# Side-chain swaps in a minibinder for a CbrC family protein

The target is a CbrC family protein from Photobacterium.

Target sequence: MVEFKYHKTPVSSGVFIASNAECPVCLKRTTYSYIGPFYAYSEVDGICPDCINSGLAAQKYSAEFVDELYLSEDIGIEKKIELTTKTPGVFFPQEEVWPAHCDDFCQFNKYLNSIDIDYLINNRAEIERLCFFLELSIEDFISELNREYSPLKCLEFQCLNCGKIMLVANYE

Starting binder: GPGRYDGYYQVRVKDENGEVHEYLIPQESSFDLEEFIKDFSEDLKRKVRMVVRNKVRYHRQFFGDR

A model of the two together, with the target as the first chain:
């Protein structure tokens, strides 16, 4: 699969499904079809990874895969175009506040489903910030993350320039 | 902690003026979204439709049913 600048895990995060459908953009049979967020006038199925990465899918449908509404105003247009039209989207539980750091957008790594003690120690300030926002103790936050089908989702992003972990969490 | 409203999508959209609108949209497939939004501005209708569609996709991914 093609590599995306701002998305590390397009298959394992669940925005592609294994398929042999014809891509409506390039008209080729695809191994994966896009099933993630899609901001367009039309409902469209079967978009392949290559047509997202090239920007041809966004161009054909006048569409975005990432909501531009919440993006930092300080990031230049070229990076916004790369993120919104050439990156597969990510399901957020609430507003799609894609984090930015070091004058760039962060890369989406994964959904966090559990936190061990080493992760907590290494990311304590970020976890404390989330817990304050969510009005949860750290213990309750960890317990809720471990729950199957929890309405609480936590998304791990990482700065492409300095490697800082950025966490986004909320209830669906 | 707070949870989602049972049986509803909580839909938040920001209009061209930066005003945030929030709606509770029934998850039932029989719900008539077009009737619900019929008097909205065209910009707001479009944004609500896009968000609802993506909420349906989210729900399908994480819960397996609609």

All structures and outcomes here come from computed predictions of the interface, not from measurements of binding.

## 1. Lysine 14 to leucine

Lys14, on the binder's first strand, rests against the target's Leu69. What happens when it becomes leucine?

Prediction: The mutant is inferior to the starting design by the score. It cannot be placed reliably on the target, so contacts offer no explanation, though pairing two leucines looks reasonable on paper.

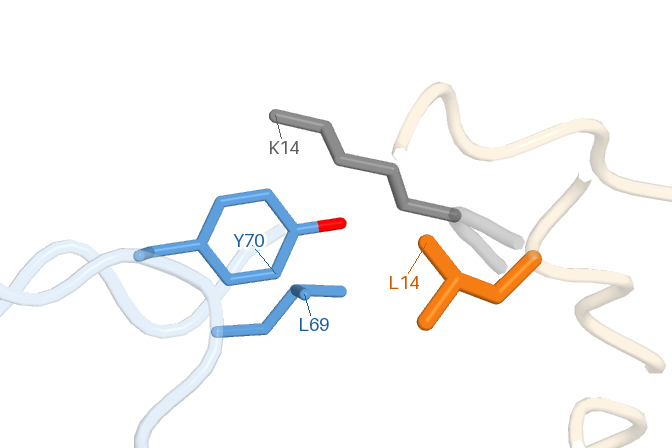
Lysine 14 to leucine, overlaid on the earlier pose, with the old side chain gray, the new one orange, and target Leu69 and Tyr70 blue. Each close-up shows one of several predicted models, with close polar atoms joined by dashes; some don't hold up in repeat predictions, and the text doesn't count them.

## 2. Arginine 4 to methionine

In the binder's opening loop, Arg4 makes a backbone-to-backbone hydrogen bond with target Glu172. How does methionine fare here?

Prediction: Predicted binding is reduced, and the model finds no dependable bound arrangement. Methionine has the same backbone groups, so the side chain may matter too, perhaps through arginine's attraction to the acidic end of the target.

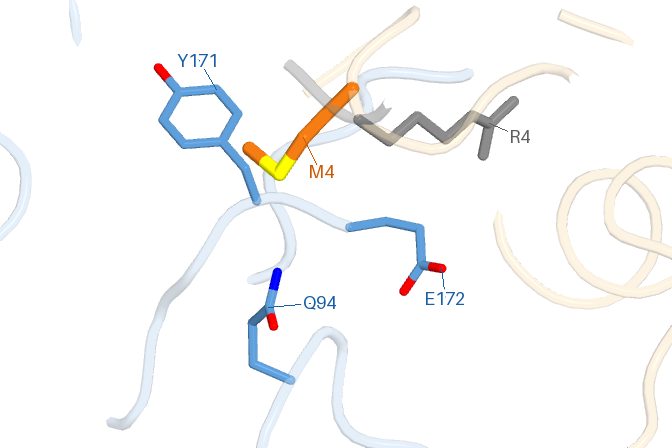
Arginine 4 to methionine, overlaid on the earlier pose, with target Gln94, Tyr171 and Glu172.

## 3. Lysine 55 to leucine

Lys55, in the binder's second helix, only grazes target Pro93. What does a swap to leucine do?

Prediction: The modelled interaction gets weaker, and the binder's placement becomes uncertain. So light a contact hardly explains this, but lysine's charge may suit a target loop that also carries Glu95 and Glu96.

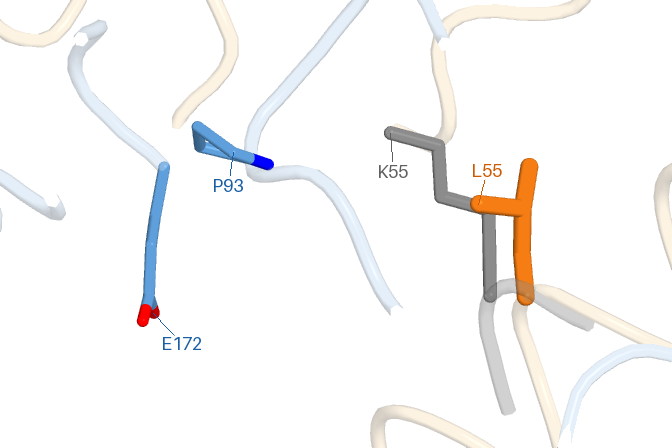
Lysine 55 to leucine, with target Pro93 and Glu172.

## 4. Glutamine 61 to glutamate

Gln61, in the same binder helix, hydrogen-bonds to the backbone of target Ser13 and lies against Gly14 and Phe91. Does glutamate, similar in shape but charged, make a difference?

Prediction: Predicted binding is essentially unchanged, and the starting design remains the running best. Glu61 keeps only the contact with target Phe91, which suggests that the bond to Ser13 is dispensable.

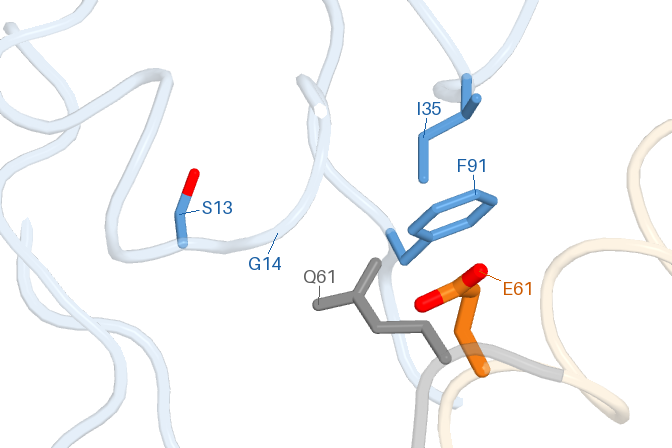
Glutamine 61 to glutamate, with target Ser13, Gly14, Ile35 and Phe91.

## 5. Arginine 12 to glutamate

Arg12, on the binder's first strand, forms a salt bridge with target Glu95. What follows if glutamate reverses its charge?

Prediction: Predicted affinity falls. No trustworthy complex emerges, but a likely cause is that the attraction to Glu95 is gone, possibly replaced by repulsion.

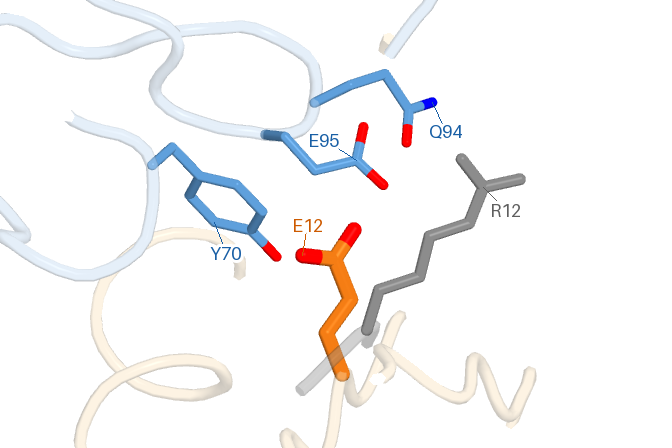
Arginine 12 to glutamate, overlaid on the earlier pose, with target Tyr70, Gln94 and Glu95.

## 6. Arginine 12 to valine

Valine is uncharged and generally suits strands. How does it compare with binder Arg12, the salt-bridge partner of target Glu95?

Prediction: This swap is predicted to be deleterious, again without a well-defined bound position. Since both a neutral and an acidic replacement fall short, losing arginine's reach and charge is a likelier explanation than repulsion alone.

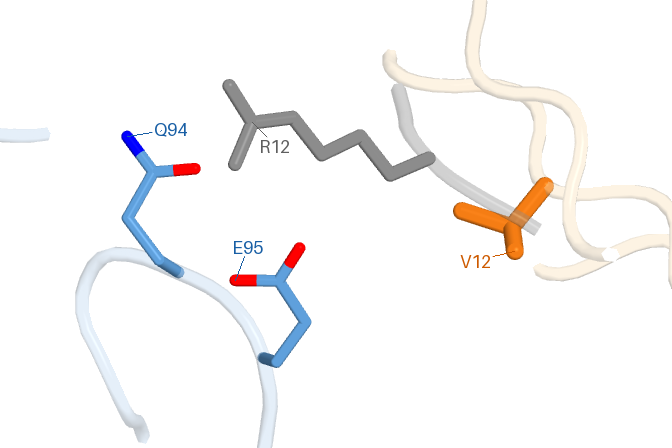
Arginine 12 to valine, overlaid on the earlier pose, with target Gln94 and Glu95.

## 7. Tyrosine 58 to glutamine

Tyr58, in the binder's second helix, sits against target Phe91, Pro93 and Glu172. What comes of trading its ring for glutamine's amide?

Prediction: The modelled interaction gets much stronger, and this mutant becomes the running best. Gln58 still touches target Phe91 and Glu172, and now hydrogen-bonds to Glu172 and the backbone of Phe92. Elsewhere, binder Pro2 meets target Leu134 and Glu135, and binder Tyr5 meets target Gln94. A slim, flexible amide can probably satisfy polar groups here that the rigid ring cannot.

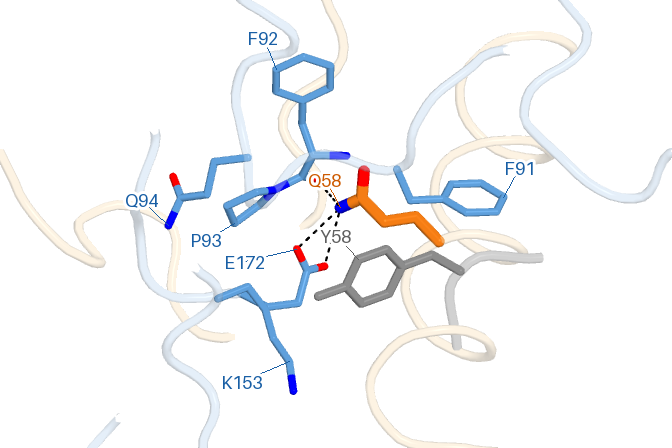
Tyrosine 58 to glutamine, with target Phe91, Phe92, Pro93, Gln94, Lys153 and Glu172.

## 8. Arginine 66 to valine

With Gln58 in place, the binder's last residue, Arg66, leans on target Tyr149. What is the effect of valine in this loop?

Prediction: By the score, the mutant is inferior to the running best. Val66 finds no lasting partner, presumably because it is too short. Other contacts also go, including the hydrogen bond from binder Lys55 to the backbone of target Gln94.

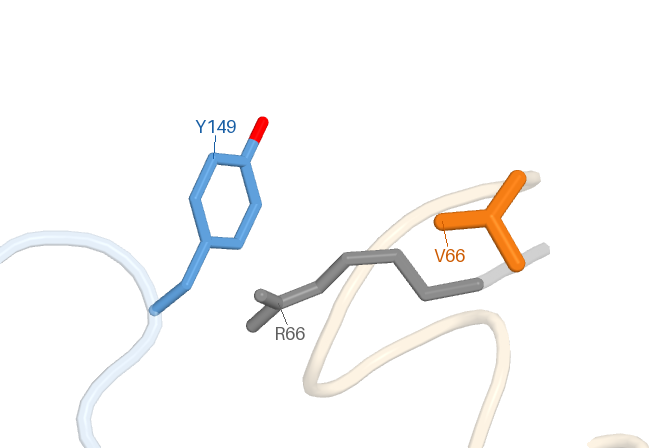
Arginine 66 to valine, with target Tyr149.

## 9. Phenylalanine 62 to glutamate

Phe62, late in the binder's second helix, nestles among target Phe91, Phe92, Tyr111, Lys153 and Glu172. How does this site respond to glutamate?

Prediction: Predicted affinity falls sharply, and the model cannot settle on a placement. Although target Lys153 offers a positive partner, burying a carboxylate among aromatic rings and near Glu172 is probably too costly.

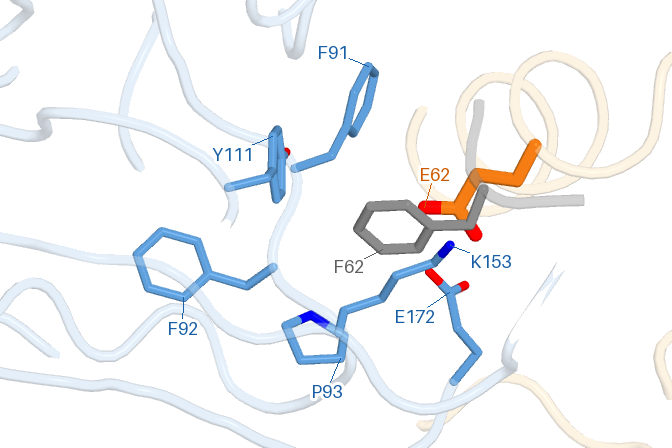
Phenylalanine 62 to glutamate, with target Phe91, Phe92, Pro93, Tyr111, Lys153 and Glu172.

## 10. Phenylalanine 62 to tyrosine

Tyrosine adds a hydroxyl to binder Phe62. What does that do in the same largely aromatic target pocket?

Prediction: Predicted binding is greatly reduced. Tyr62 hydrogen-bonds to target Lys153 and the backbone of Ser150, but gives up Phe91, Phe92, Tyr111 and Glu172. Binder Gln58 also loses its hold on target Glu172. The hydroxyl seems to draw the ring toward polar partners, and the new bonds apparently do not repay the lost packing.

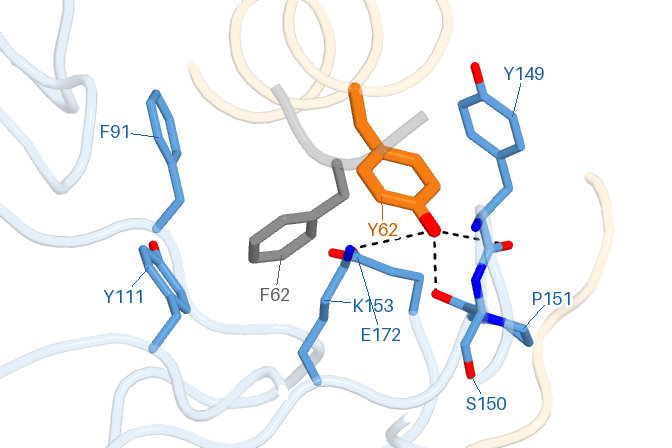
Phenylalanine 62 to tyrosine, with target Phe91, Tyr111, Tyr149, Ser150, Pro151, Lys153 and Glu172.

## 11. Lysine 14 to leucine, with Gln58 present

Binder Lys14 still touches target Leu69 in the running best. How does leucine do in this background?

Prediction: The modelled interaction gets weaker. Leu14 makes no persistent contact with the target, and binder Pro2, Tyr5 and Met50 part from target Glu135, Gln94 and Tyr41, respectively. Both tests of this swap fit the idea that lysine's length is needed to reach Leu69.

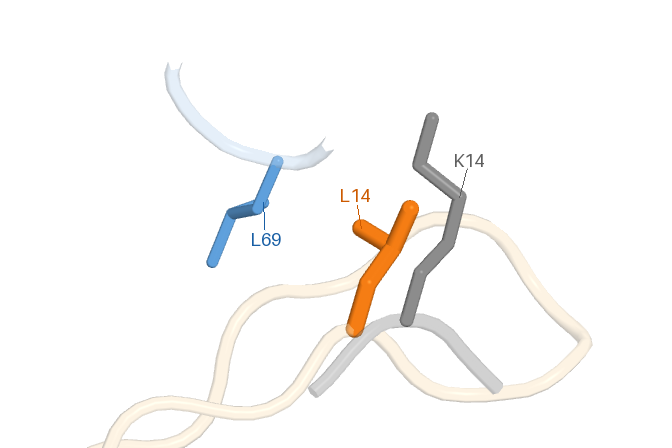
Lysine 14 to leucine, with target Leu69.

## 12. Arginine 57 to lysine

Arg57, in the binder's second helix, hydrogen-bonds to the backbone of target Gly36 and lies along Phe91. Does it matter if lysine supplies the positive charge instead?

Prediction: Predicted affinity rises, and Lys57 joins Gln58 in the running best. Lysine keeps the same contacts, so they alone do not explain the gain. Its smaller head may let the binder settle differently: binder Gln10 now hydrogen-bonds to target Tyr70 and binder Lys47 reaches target Tyr41, although binder Gln58 loses its packing against target Glu172.

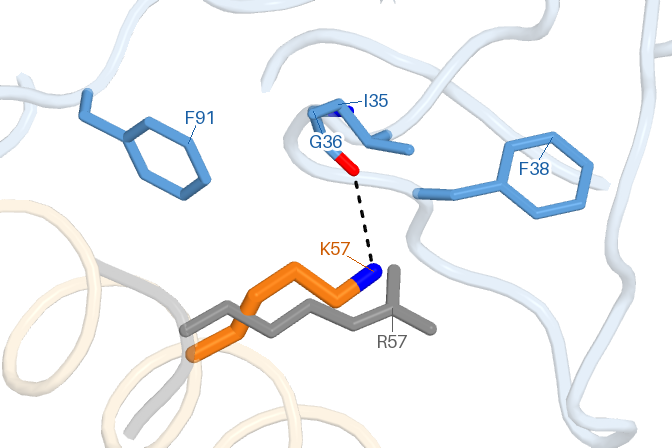
Arginine 57 to lysine, with target Ile35, Gly36, Phe38 and Phe91.

## 13. Glutamine 10 to phenylalanine

Gln10, on the binder's first strand, hydrogen-bonds to target Tyr70. What if phenylalanine takes its place?

Prediction: The swap is predicted to be neutral and is not kept. Phe10 lies against target Glu95 instead. Binder Gln58 regains its packing with target Glu172, while binder Pro2 loses contacts, so gains and losses may roughly cancel.

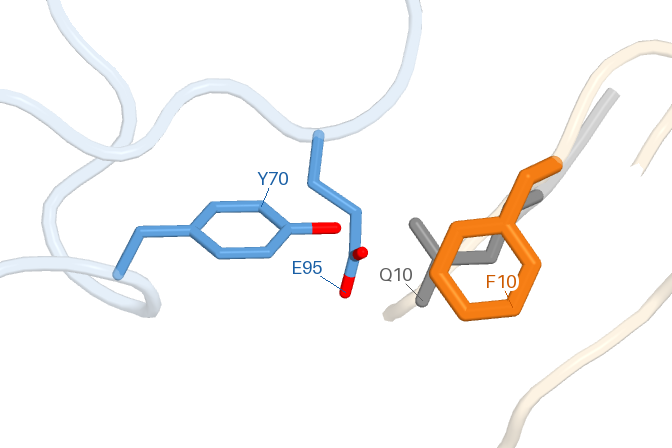
Glutamine 10 to phenylalanine, with target Tyr70 and Glu95.

## 14. Lysine 55 to glutamate

In the running best, binder Lys55 just brushes target Gln94. What does reversing its charge with glutamate do?

Prediction: The mutant is far inferior by the score. Glu55 has no stable target contact, and the binder's opening loop loses its links to target Leu134, Glu135 and Asn170. New salt bridges from binder Arg53 and Lys57 to target Glu43 do not compensate. Taken with the leucine mutant, this suggests that positive charge is useful near the target's acidic Glu95 and Glu96.

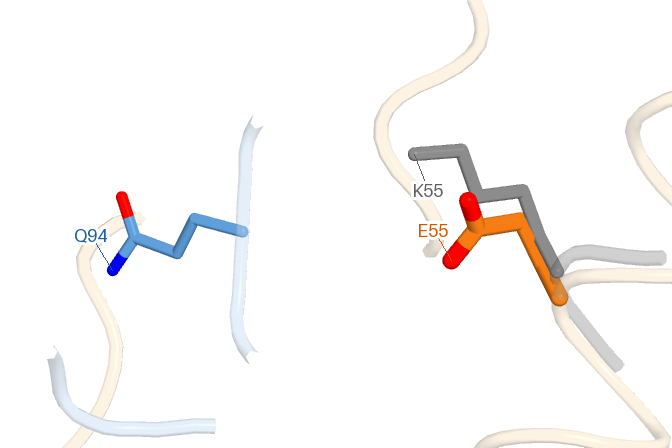
Lysine 55 to glutamate, with target Gln94.

## 15. Glycine 1 to methionine

Gly1, at the tip of the binder's opening loop, makes only glancing contact with target Phe133. What does methionine's long side chain change?

Prediction: Predicted binding is reduced. Binder Met1 settles against target Leu134, Glu135 and Tyr171, but binder Pro2 loses the first two of these, and binder Gly3 loses its backbone hydrogen bond to target Asn170. Methionine appears to displace its neighbours more than it adds to them.

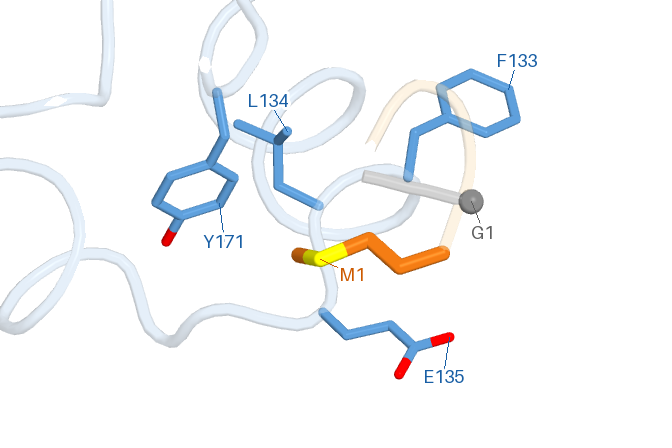
Glycine 1 to methionine, with target Phe133, Leu134, Glu135 and Tyr171.

## 16. Glutamine 10 to asparagine

Asparagine has the amide that binder Gln10 offers to target Tyr70, on a chain one carbon shorter. Does the length matter?

Prediction: Predicted affinity stays about level, and Gln10 is retained. Asn10 only skims target Tyr70 and Glu95, and binder Glu22 comes close to the like-charged Glu95. As with phenylalanine, the hydrogen bond to Tyr70 seems to be worth little.

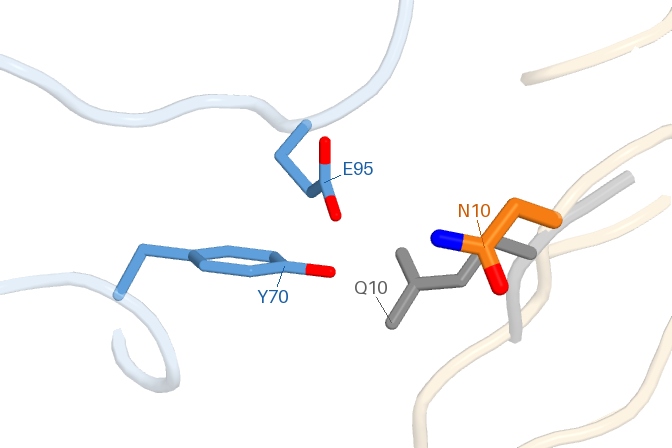
Glutamine 10 to asparagine, with target Tyr70 and Glu95.

## 17. Lysine 47 to tryptophan

Lys47, early in the binder's second helix, rests on target Tyr41. How does tryptophan fare beside that ring?

Prediction: This swap is predicted to be deleterious. Trp47 leaves target Tyr41 and makes only faint contact with Tyr39 and Glu64, while binder Met50 also loses Tyr41. The bulky ring probably fits poorly, and salt bridges gained by binder Arg12 and Arg53 do not make up for it.

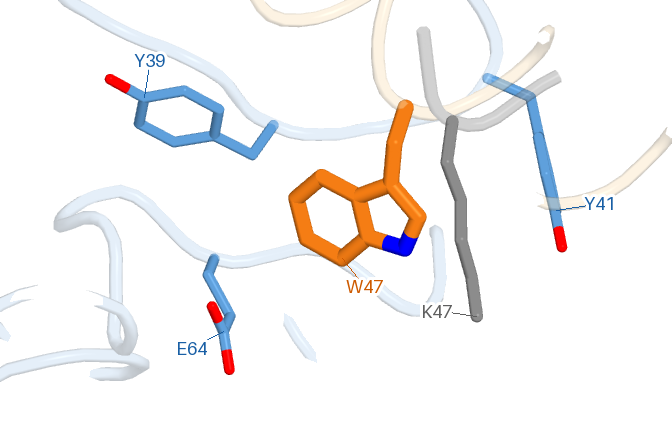
Lysine 47 to tryptophan, with target Tyr39, Tyr41 and Glu64.

## 18. Phenylalanine 62 to leucine

Binder Phe62 is surrounded by target Phe91, Phe92, Tyr111, Lys153 and Glu172. What happens with leucine, which is nonpolar but smaller?

Prediction: Predicted binding is greatly improved, making this mutant the running best. Leu62 keeps all those neighbours except Glu172 and adds target Pro93. The opening loop also rearranges, with binder Gly3 and Arg4 hydrogen-bonding to target Tyr171 as binder Pro2 leaves it. Set beside glutamate and tyrosine, the result suggests a pocket that prefers a nonpolar side chain and accommodates a compact, branched one better than a flat ring.

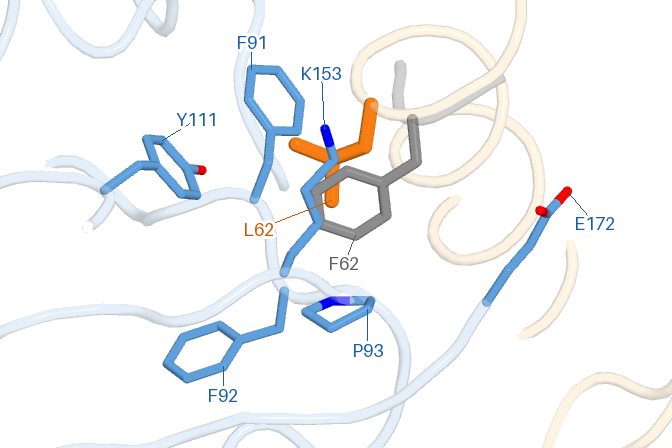
Phenylalanine 62 to leucine, with target Phe91, Phe92, Pro93, Tyr111, Lys153 and Glu172.

## The best design overall

The best design carries three swaps: tyrosine 58 to glutamine, arginine 57 to lysine and phenylalanine 62 to leucine. It is far superior to the start by the score, and its interface is predicted with confidence.

Final binder: GPGRYDGYYQVRVKDENGEVHEYLIPQESSFDLEEFIKDFSEDLKRKVRMVVRNKVKQHRQLFGDR

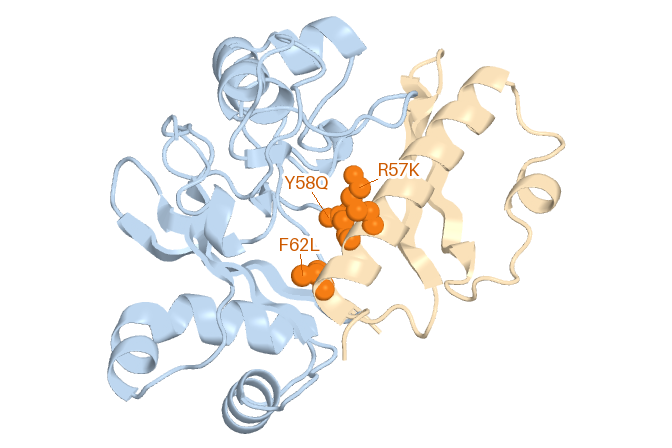
The whole final complex, with the target pale blue, the binder pale orange and the side chains that differ from the start as orange spheres.

## What this target wants from a binder

The predictions favor a binder helix laid against the target loops at Gly36 to Glu43 and Phe91 to Glu96. On that helix, position 62 does best with compact, nonpolar leucine. Position 58 favors glutamine, whose amide reaches the backbone of target Phe92, and position 57 favors lysine over arginine. Binder Met50, Arg53 and Asn54 add packing and hydrogen bonds to the target backbone, though no mutant tests them.

Around this core, the predictions favor keeping long, positively charged side chains at binder positions 4, 12, 14, 47, 55 and 66, even where their contacts look light. Positions 10 and 61 tolerate the swaps tried.

The changes to avoid most are a negative charge or hydroxyl at binder position 62 and a negative charge at 55. The predictions also go against the hydrophobic replacements tried for the surrounding lysines and arginines, and against methionine at position 1, whose new contacts come with losses for its neighbours.